# Substitutions in a nanobody against a bacterial UPF0235 protein

The target is the bacterial UPF0235 protein ENO80_14580, or possibly one domain of it. The site is a surface of beta strands and adjoining loops, with a helix at its edge.

Target sequence: MSQWYLKVRLTPRAGRNEVESWDGETLRVRVTAPPAEGQANKACRELLSKALDIPKSAIVLVQGAHSRDKVFRIEQGEPDIVGRFRRQ

Starting nanobody, 120 residues: QVQLVESGGGLVQPGGSLRLSCAASGFAISKYETSWVRQAPGEGFEWVSSISPSGRTADGDSAKGRFTTSRDDAKNTLYLQMSNLQPEDTGVYYCATVKGDSLWSPPVSWGQGTQVTVSS

Predicted complex (target, then binder):
Amino acid sequence: MSQWYLKVRLTPRAGRNEVESWDGETLRVRVTAPPAEGQANKACRELLSKALDIPKSAIVLVQGAHSRDKVFRIEQGEPDIVGRFRRQ
Amino acid sequence: QVQLVESGGGLVQPGGSLRLSCAASGFAISKYETSWVRQAPGEGFEWVSSISPSGRTADGDSAKGRFTTSRDDAKNTLYLQMSNLQPEDTGVYYCATVKGDSLWSPPVSWGQGTQVTVSS
């Protein structure tokens, strides 16, 4: 099994959708969607799918439904794929 | 030690109802956000709903209008009341919570799951 967990800090209402940076613990993600009605969460999951090249079906929110600090379970890939977003 | 045990699944006909339970031990369920997540046969996981420590719920698209998440702090138990069930709701239902501060892949406690089968 290649499951792992990803910590995300989500900024809603941003100027653009982007995976901003990885600090060794948390992936910073920005989405244009508002925080209301789970819109930012849906946008975050979709952006992660595209940015990490992982199907949406392999990404599930497990914590942080009402918080900017989130945990997703990832069913595919290796955790080190986020290293390409290191700030440097 | 942290443990989550789901129960209450079963076979129901379309349009039917079930109440799932998630009994927690080793921690107070009211202290952490806890989520319902499901997996259909051969599919990935789908987030169903969550409840915060304060009792505020959040529902995924599949749950809106049909499922209600609640918590009984005295019994240390989370519930999912499901109504108007359809074959697409068939799957294994888990509760999951993150307890503790891990650096980058935090430990997530999962139950063993409870099977829900909706079939005519």
């Amino acid at each position: 099994m290649s499951q792992w967990y990803l910590k995300v800090r989500l900024t809603p209402r941003a100027g653009r959708n982007e995976v901003e940076s990885w600090d060794g613990e948390t992936l910073r993600v920005r989405v244009t969607a508002p925080p209301a009605e789970g819109q930012a969460n849906k946008a975050c999951r979709e952006l992660l799918s595209k940015a990490l090249d992982i199907p949406k079906s392999a990404i599930v929110l497990v914590q942080g439904a009402h918080s900017r600090d989130k945990v997703f379970r990832i069913e595919q890939g290796e955790p080190d794929i986020v290293g390409r977003f290191r700030r440097q | 030690q942290v443990q989550l045990v789901e129960s209450g699944g079963g076979l129901v006909q379309p349009g039917g109802s079930l109440r799932l339970s998630c009994a927690a031990s080793g921690f107070a369920i009211s202290k952490y956000e806890t989520s319902w997540v499901r997996q259909a046969p051969g599919e990935g996981f789908e987030w169903v709903s969550s409840i915060s420590p304060s009792g505020r719920t959040a529902d995924g698209d599949s749950a809106k209008g049909r499922f209600t998440t609640s918590r009984d702090d005295a019994k240390n138990t989370l519930y999912l009341q499901m109504s108007n069930l359809q074959p697409e709701d068939t799957g294994v239902y888990y509760c999951a919570t993150v307890k503790g501060d891990s650096l980058w892949s935090p430990p997530v406690s999962w139950g063993q799951g409870t099977q829900v089968t909706v079939s005519s």

Every structure here, and every verdict on binding, is computed rather than measured. Numbering runs sequentially along each chain, not by an antibody scheme.

The starting binder uses its framework and all three binding loops, CDR1 to CDR3, to cover target residues Val60 to His66 and the nearby Tyr5, Lys7 and Val71. Each round modifies the best design so far. Residues belong to the binder unless marked as the target's.

## Round 1: D101M and W104P

In CDR3, Asp101 has no stable contact, while Trp104 rests against target Trp22, Glu25 and Pro79. Should we expect these substitutions to boost binding?

Result: Yes, a boost is predicted, and both carry forward.

Met101 lies against target Lys7 and Val71 and forms a backbone hydrogen bond with that lysine. Pro104 only grazes target Tyr5, and Ser105 loses its hydrogen bond there. Methionine's flexible, nonpolar chain may outweigh the lost contacts, though proline could also help by stiffening the loop.

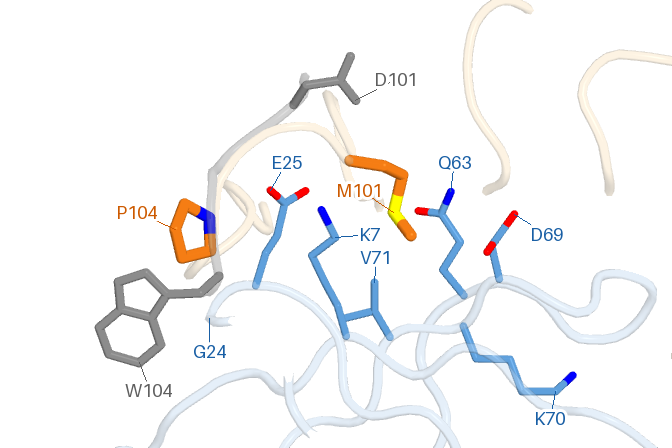
D101M and W104P near target Lys7, Glu25 and Val71, with old side chains gray, new ones orange and target residues blue. Each close-up shows one of several predicted models, with close polar atoms joined by dashes; the description keeps to bonds found in a majority of the models.

## Round 2: T57V and V98I

CDR2's Thr57 makes a backbone hydrogen bond to target His66. CDR3's Val98 does likewise with target Gln63, and nestles against it and target Val71. Is this variant a gain, a loss or neutral?

Result: A large predicted loss.

No reliable pose emerges. Isoleucine may crowd a snug spot, or threonine's hydroxyl may matter to CDR2.

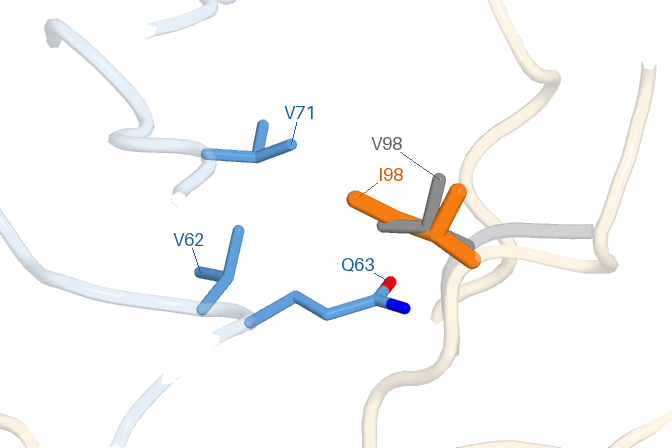
V98I beside target Val62, Gln63 and Val71.

## Round 3: S35Y and L103Q

CDR1's Ser35 hydrogen-bonds to the backbone of target Val62, and CDR3's Leu103 brushes target Glu25. Does this pair bind better?

Result: No, predicted binding is far worse.

The binder cannot be placed confidently. Tyrosine keeps a hydroxyl, but its bulky ring probably cannot fit where serine does.

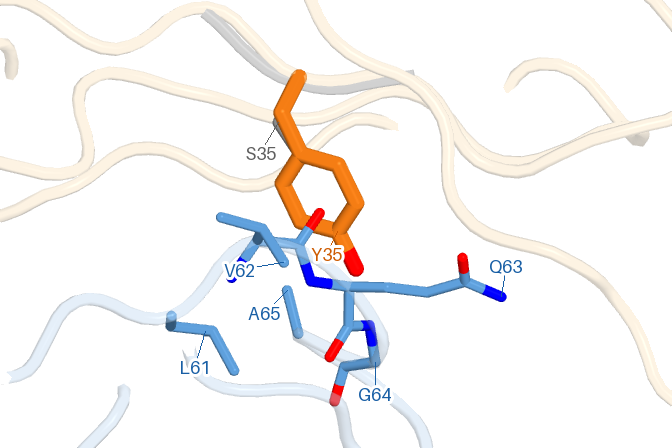
S35Y, overlaid on the earlier pose, along target Leu61 to Ala65.

## Round 4: M101S and P104W

Met101 contacts target Lys7 and Val71, while Pro104 skims target Tyr5. Do serine and a restored tryptophan give better affinity than the best design so far?

Result: No, poorer affinity is predicted.

The pose is uncertain. Serine would offer less nonpolar surface than methionine, but both positions again change together, so their contributions stay entangled.

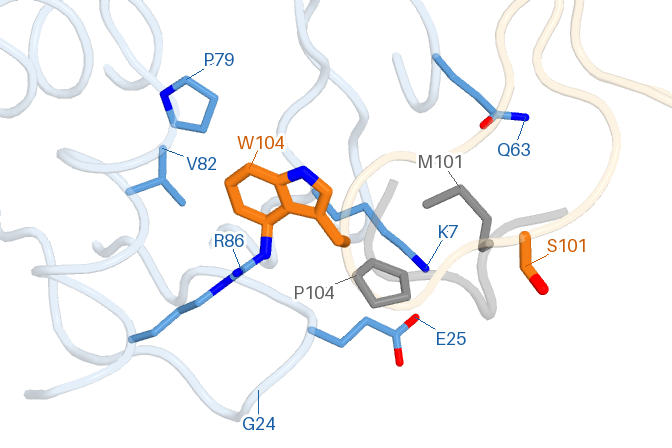
M101S and P104W near target Lys7, Glu25 and Pro79.

## Round 5: R56S and P104G

CDR2's Arg56 leans on target His66, and Pro104 just reaches target Tyr5. Should we expect a boost from smaller residues?

Result: No, expect a steep decline.

There is no dependable structure to inspect. Serine may be too short to cover the histidine, and glycine may loosen CDR3.

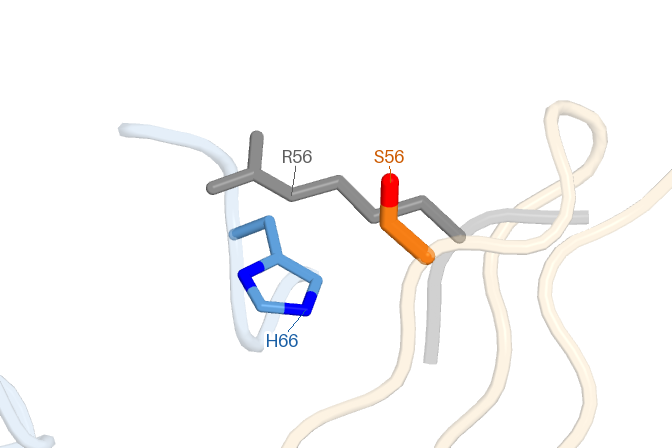
R56S beside target His66.

## Round 6: S35T and S50T

Ser35 bonds to target Val62's backbone, and CDR2's Ser50 lightly touches target Ala65. Is adding a methyl group to each a gain, a loss or neutral?

Result: A large computed loss.

The binding mode is unresolved. Both hydroxyls survive, which suggests that at least one position lacks room for a branched side chain.

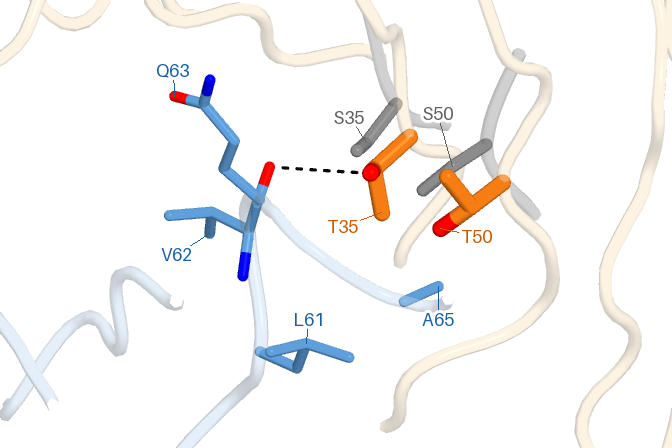
S35T and S50T near target Leu61, Val62 and Ala65.

## Round 7: S35N and A58V

Ser35 holds the backbone of target Val62, while CDR2's Ala58 sits against target His66. Does binding go up?

Result: No, modelled binding falls sharply.

No convincing complex forms in the model, and either larger residue could crowd the target. Every Ser35 replacement has fared badly, though always alongside another substitution.

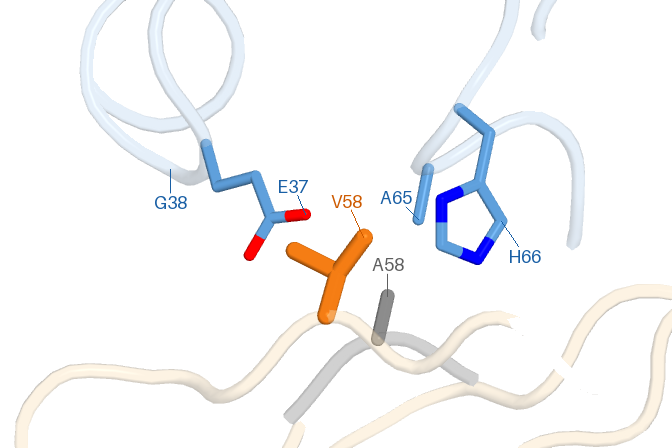
A58V near target Glu37, Ala65 and His66.

## Round 8: S54G and L103G

CDR2's Ser54 has no lasting contact, and Leu103 only grazes target Glu25. Do glycines here give better affinity?

Result: Yes, far better predicted affinity, and both carry forward.

Gly103 makes backbone hydrogen bonds to target Lys7 and Glu25, while Gly54 still has no steady partner. Removing leucine plausibly lets the CDR3 backbone approach the target, although a contribution from Gly54 cannot be excluded.

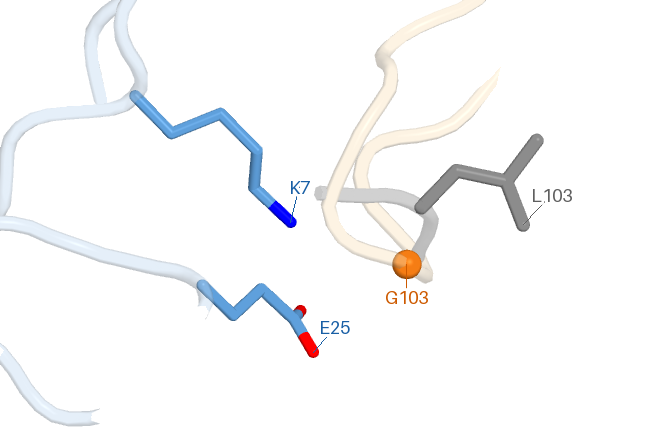
L103G beside target Lys7 and Glu25.

## Round 9: R56F and P104S

Arg56 lies against target His66, and Pro104 now rests on target Glu25. Should we expect stronger binding?

Result: No, expect a large decline.

The pose is too doubtful to interpret. Phenylalanine lacks arginine's charge and flexibility, and serine lacks proline's rigidity. Either could matter.

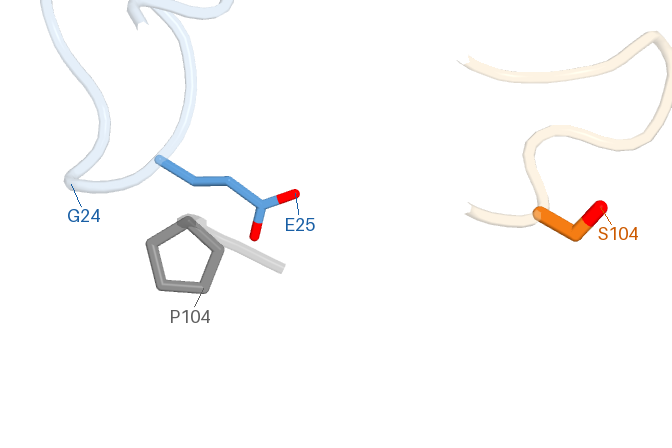
P104S, overlaid on the earlier pose, near target Gly24 and Glu25.

## Round 10: E33N and T97S

CDR1's Glu33 lies along target Gln63 and Gly64 and hydrogen-bonds to the backbone of target Gly64 and Ala65. CDR3's Thr97 brushes target Gln63. Gain, loss or neutral?

Result: A heavy predicted loss.

No trustworthy pose is found. Glutamate's carboxylate suits backbone NH groups, and the shorter, neutral asparagine may not reach them.

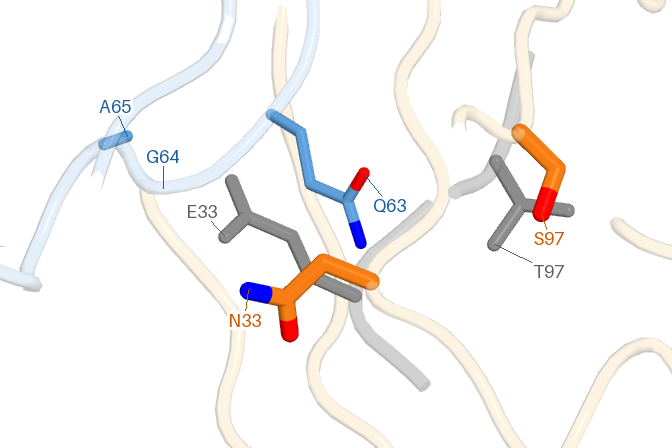
E33N and T97S near target Gln63, Gly64 and Ala65.

## Round 11: E33S and V108I

Glu33 grips the target backbone at Gly64 and Ala65, and CDR3's Val108 meets target Tyr5. Does this variant bind better?

Result: No, it is predicted to bind far worse.

Its placement is unclear. Serine probably cannot span glutamate's distance, and isoleucine may also crowd the tyrosine.

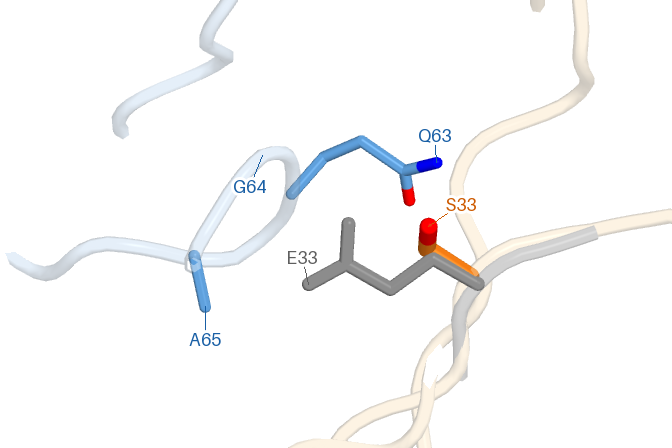
E33S, overlaid on the earlier pose, beside target Gln63 to Ala65.

## Round 12: T57N and V108L

Thr57 has its backbone bond to target His66, and Val108 presses on target Tyr5. Does affinity improve on the best design so far?

Result: No, computed affinity is far poorer.

No firm pose explains why. Both substitutions remove branching next to the backbone, which could alter local shape or packing.

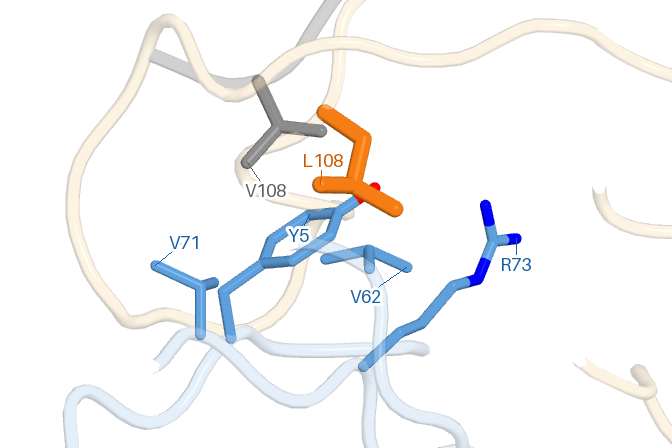
V108L, overlaid on the earlier pose, near target Tyr5, Val62 and Val71.

## Round 13: S50Y and R56N

Ser50 just touches target Ala65, and Arg56 covers target His66. Should we expect a boost?

Result: No, expect a sharp drop.

The model settles on no clear arrangement. Tyrosine may be too large for position 50, while asparagine would give up arginine's reach.

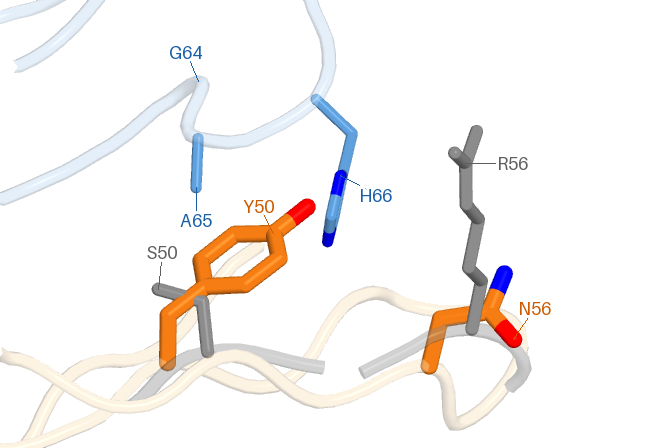
S50Y and R56N near target Gly64, Ala65 and His66.

## Round 14: G103S and S105I

Gly103 makes backbone bonds to target Lys7 and Glu25, while nearby Ser105 has no regular partner. Is this a gain, a loss or neutral?

Result: Neutral in the prediction, so neither substitution is kept.

Ser103 retains the bond to target Lys7 but not to Glu25, and Ile105 finds no stable contact. Position 103 apparently tolerates a small side chain.

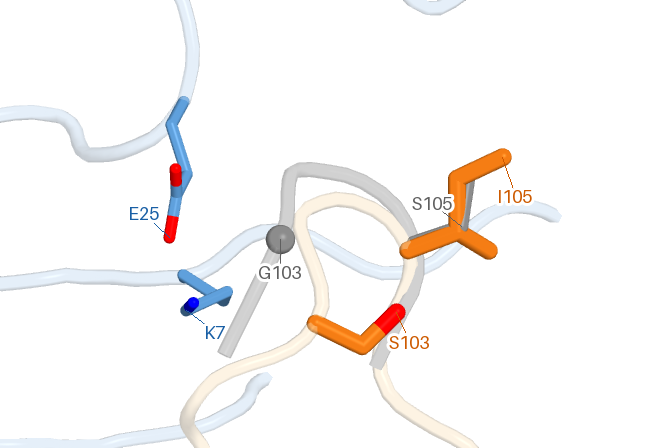
G103S and S105I near target Lys7 and Glu25.

## Round 15: E33S and S102P

Glu33 bonds to target Gly64 and Ala65, and CDR3's Ser102 skims target Lys7 and Glu25. Does binding go up?

Result: No, predicted binding is much worse.

The complex cannot be modelled with confidence. E33S has now fared badly with different partners, which points toward the missing glutamate, though proline could also distort CDR3.

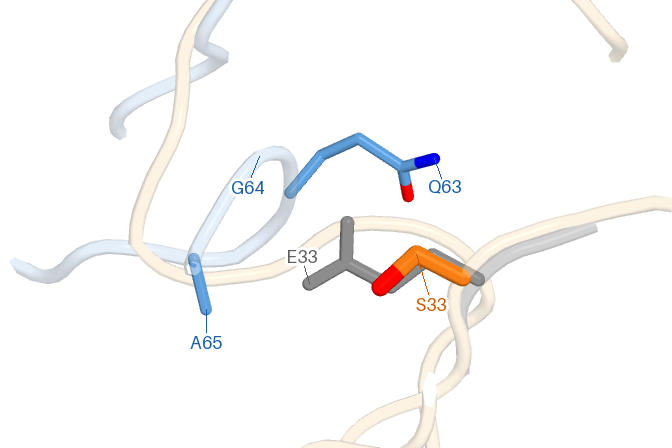
E33S, overlaid on the earlier pose, near target Gln63, Gly64 and Ala65.

## Round 16: S102R and G103L

Ser102 lightly touches target Lys7 and Glu25, the residues that Gly103 holds through backbone bonds. Do larger side chains give better affinity?

Result: No, far poorer affinity is expected.

Leu103 rests on target Glu25 without those bonds, and Arg102 gains no steady partner. Elsewhere, Phe45 leaves target Arg73, Met101 leaves target Asp69, and Val98 loses its backbone bond to target Gln63. Bulk in this loop seems to shift the wider interface.

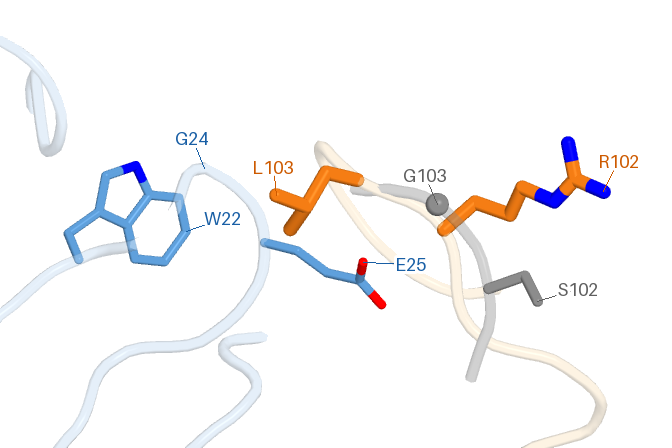
S102R and G103L near target Trp22, Gly24 and Glu25, with the old binder overlaid on the new pose.

## Round 17: T34V and G100S

Neither Thr34 in CDR1 nor Gly100 in CDR3 consistently touches the target. Should we expect these substitutions to boost binding?

Result: Yes, a boost is predicted, and both carry forward.

The contacts do not explain it. Neither new residue steadily engages the target, Val98 loses its backbone bond to target Gln63, and Pro106 leaves target Tyr5. Better internal support for the loops is one possibility.

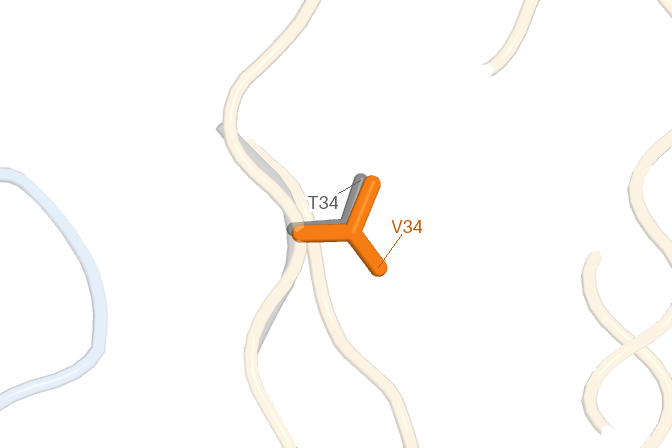
T34V, with no target residue close enough to draw.

## Round 18: E33Y and R56Y

Glu33 bonds to the backbone of target Gly64 and Ala65. Arg56 now hydrogen-bonds to target His66 as well as lying against it. Are tyrosines a gain, a loss or neutral?

Result: A large modelled loss.

No credible pose results. Rigid rings probably cannot reproduce the polar contacts of these flexible, charged side chains.

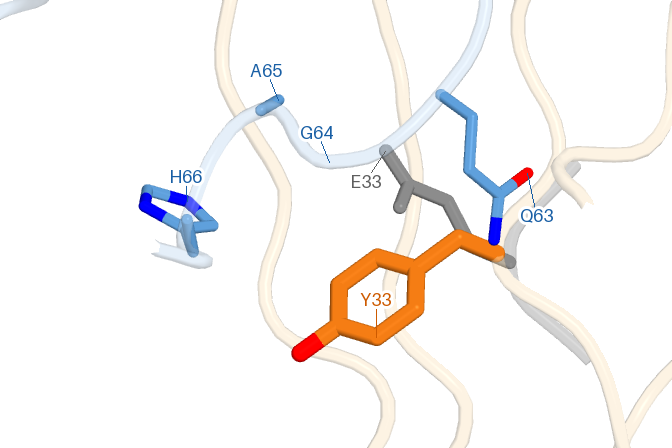
E33Y, overlaid on the earlier pose, along target Gln63 to His66.

## Round 19: T57V and P104K

Thr57 makes its backbone bond to target His66, and Pro104 sits on target Glu25. Does this pair bind better?

Result: No, predicted binding is worse.

Val57 keeps the backbone bond, Lys104 forms a salt bridge with target Glu78, and Val98 regains its bond to target Gln63. These gains may not repay the loss of proline's packing and rigidity, or valine may carry a cost of its own.

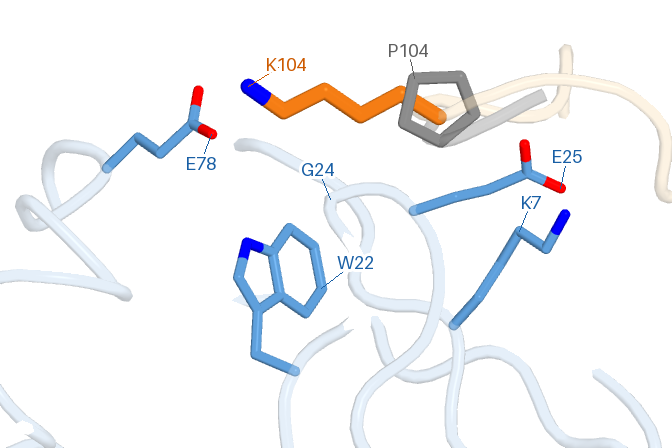
P104K near target Trp22, Glu25 and Glu78.

## The best design

The overall best comes from round 17. It carries T34V, S54G, G100S, D101M, L103G and W104P, has a confidently modelled interface, and is predicted to bind far better than the start.

Final sequence: QVQLVESGGGLVQPGGSLRLSCAASGFAISKYEVSWVRQAPGEGFEWVSSISPGGRTADGDSAKGRFTTSRDDAKNTLYLQMSNLQPEDTGVYYCATVKSMSGPSPPVSWGQGTQVTVSS

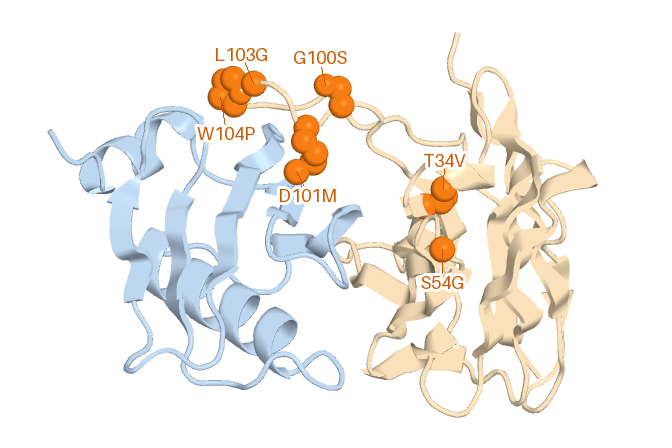
The final complex, with the target pale blue, the binder pale orange and side chains that differ from the start as orange spheres.

## What this target wants

The predictions favor a close polar fit along target Val62 to His66. Glu33 and the small Ser35 hydrogen-bond to the target backbone, while the long Arg56, the backbone of Thr57 and the compact Ala58 meet target His66. Every variant altering these positions or Ser50 loses predicted binding, although paired substitutions blur the blame.

The framework, never varied here, supplies aromatic surfaces: Phe45 against target Val60, Arg73 and Glu75, Trp47 against target Leu61 and Ala65, and Trp110 against target Val62 and Arg73. Asp61 adds a salt bridge to target Lys42.

In CDR3, the predictions favor modest nonpolar residues, with Val98 on target Gln63, Met101 and Pro106 on target Val71, Pro104 on target Glu25, and Val108 on target Tyr5 and Val62. Position 103 does best as glycine, or perhaps serine, with a backbone bond to target Lys7.

They argue against bulk at positions 35, 50 and 103, replacing Glu33, Arg56 or Pro104, and enlarging Val98 or Val108. Added contacts alone do not guarantee better predicted binding, and positions outside the interface are worth exploring too.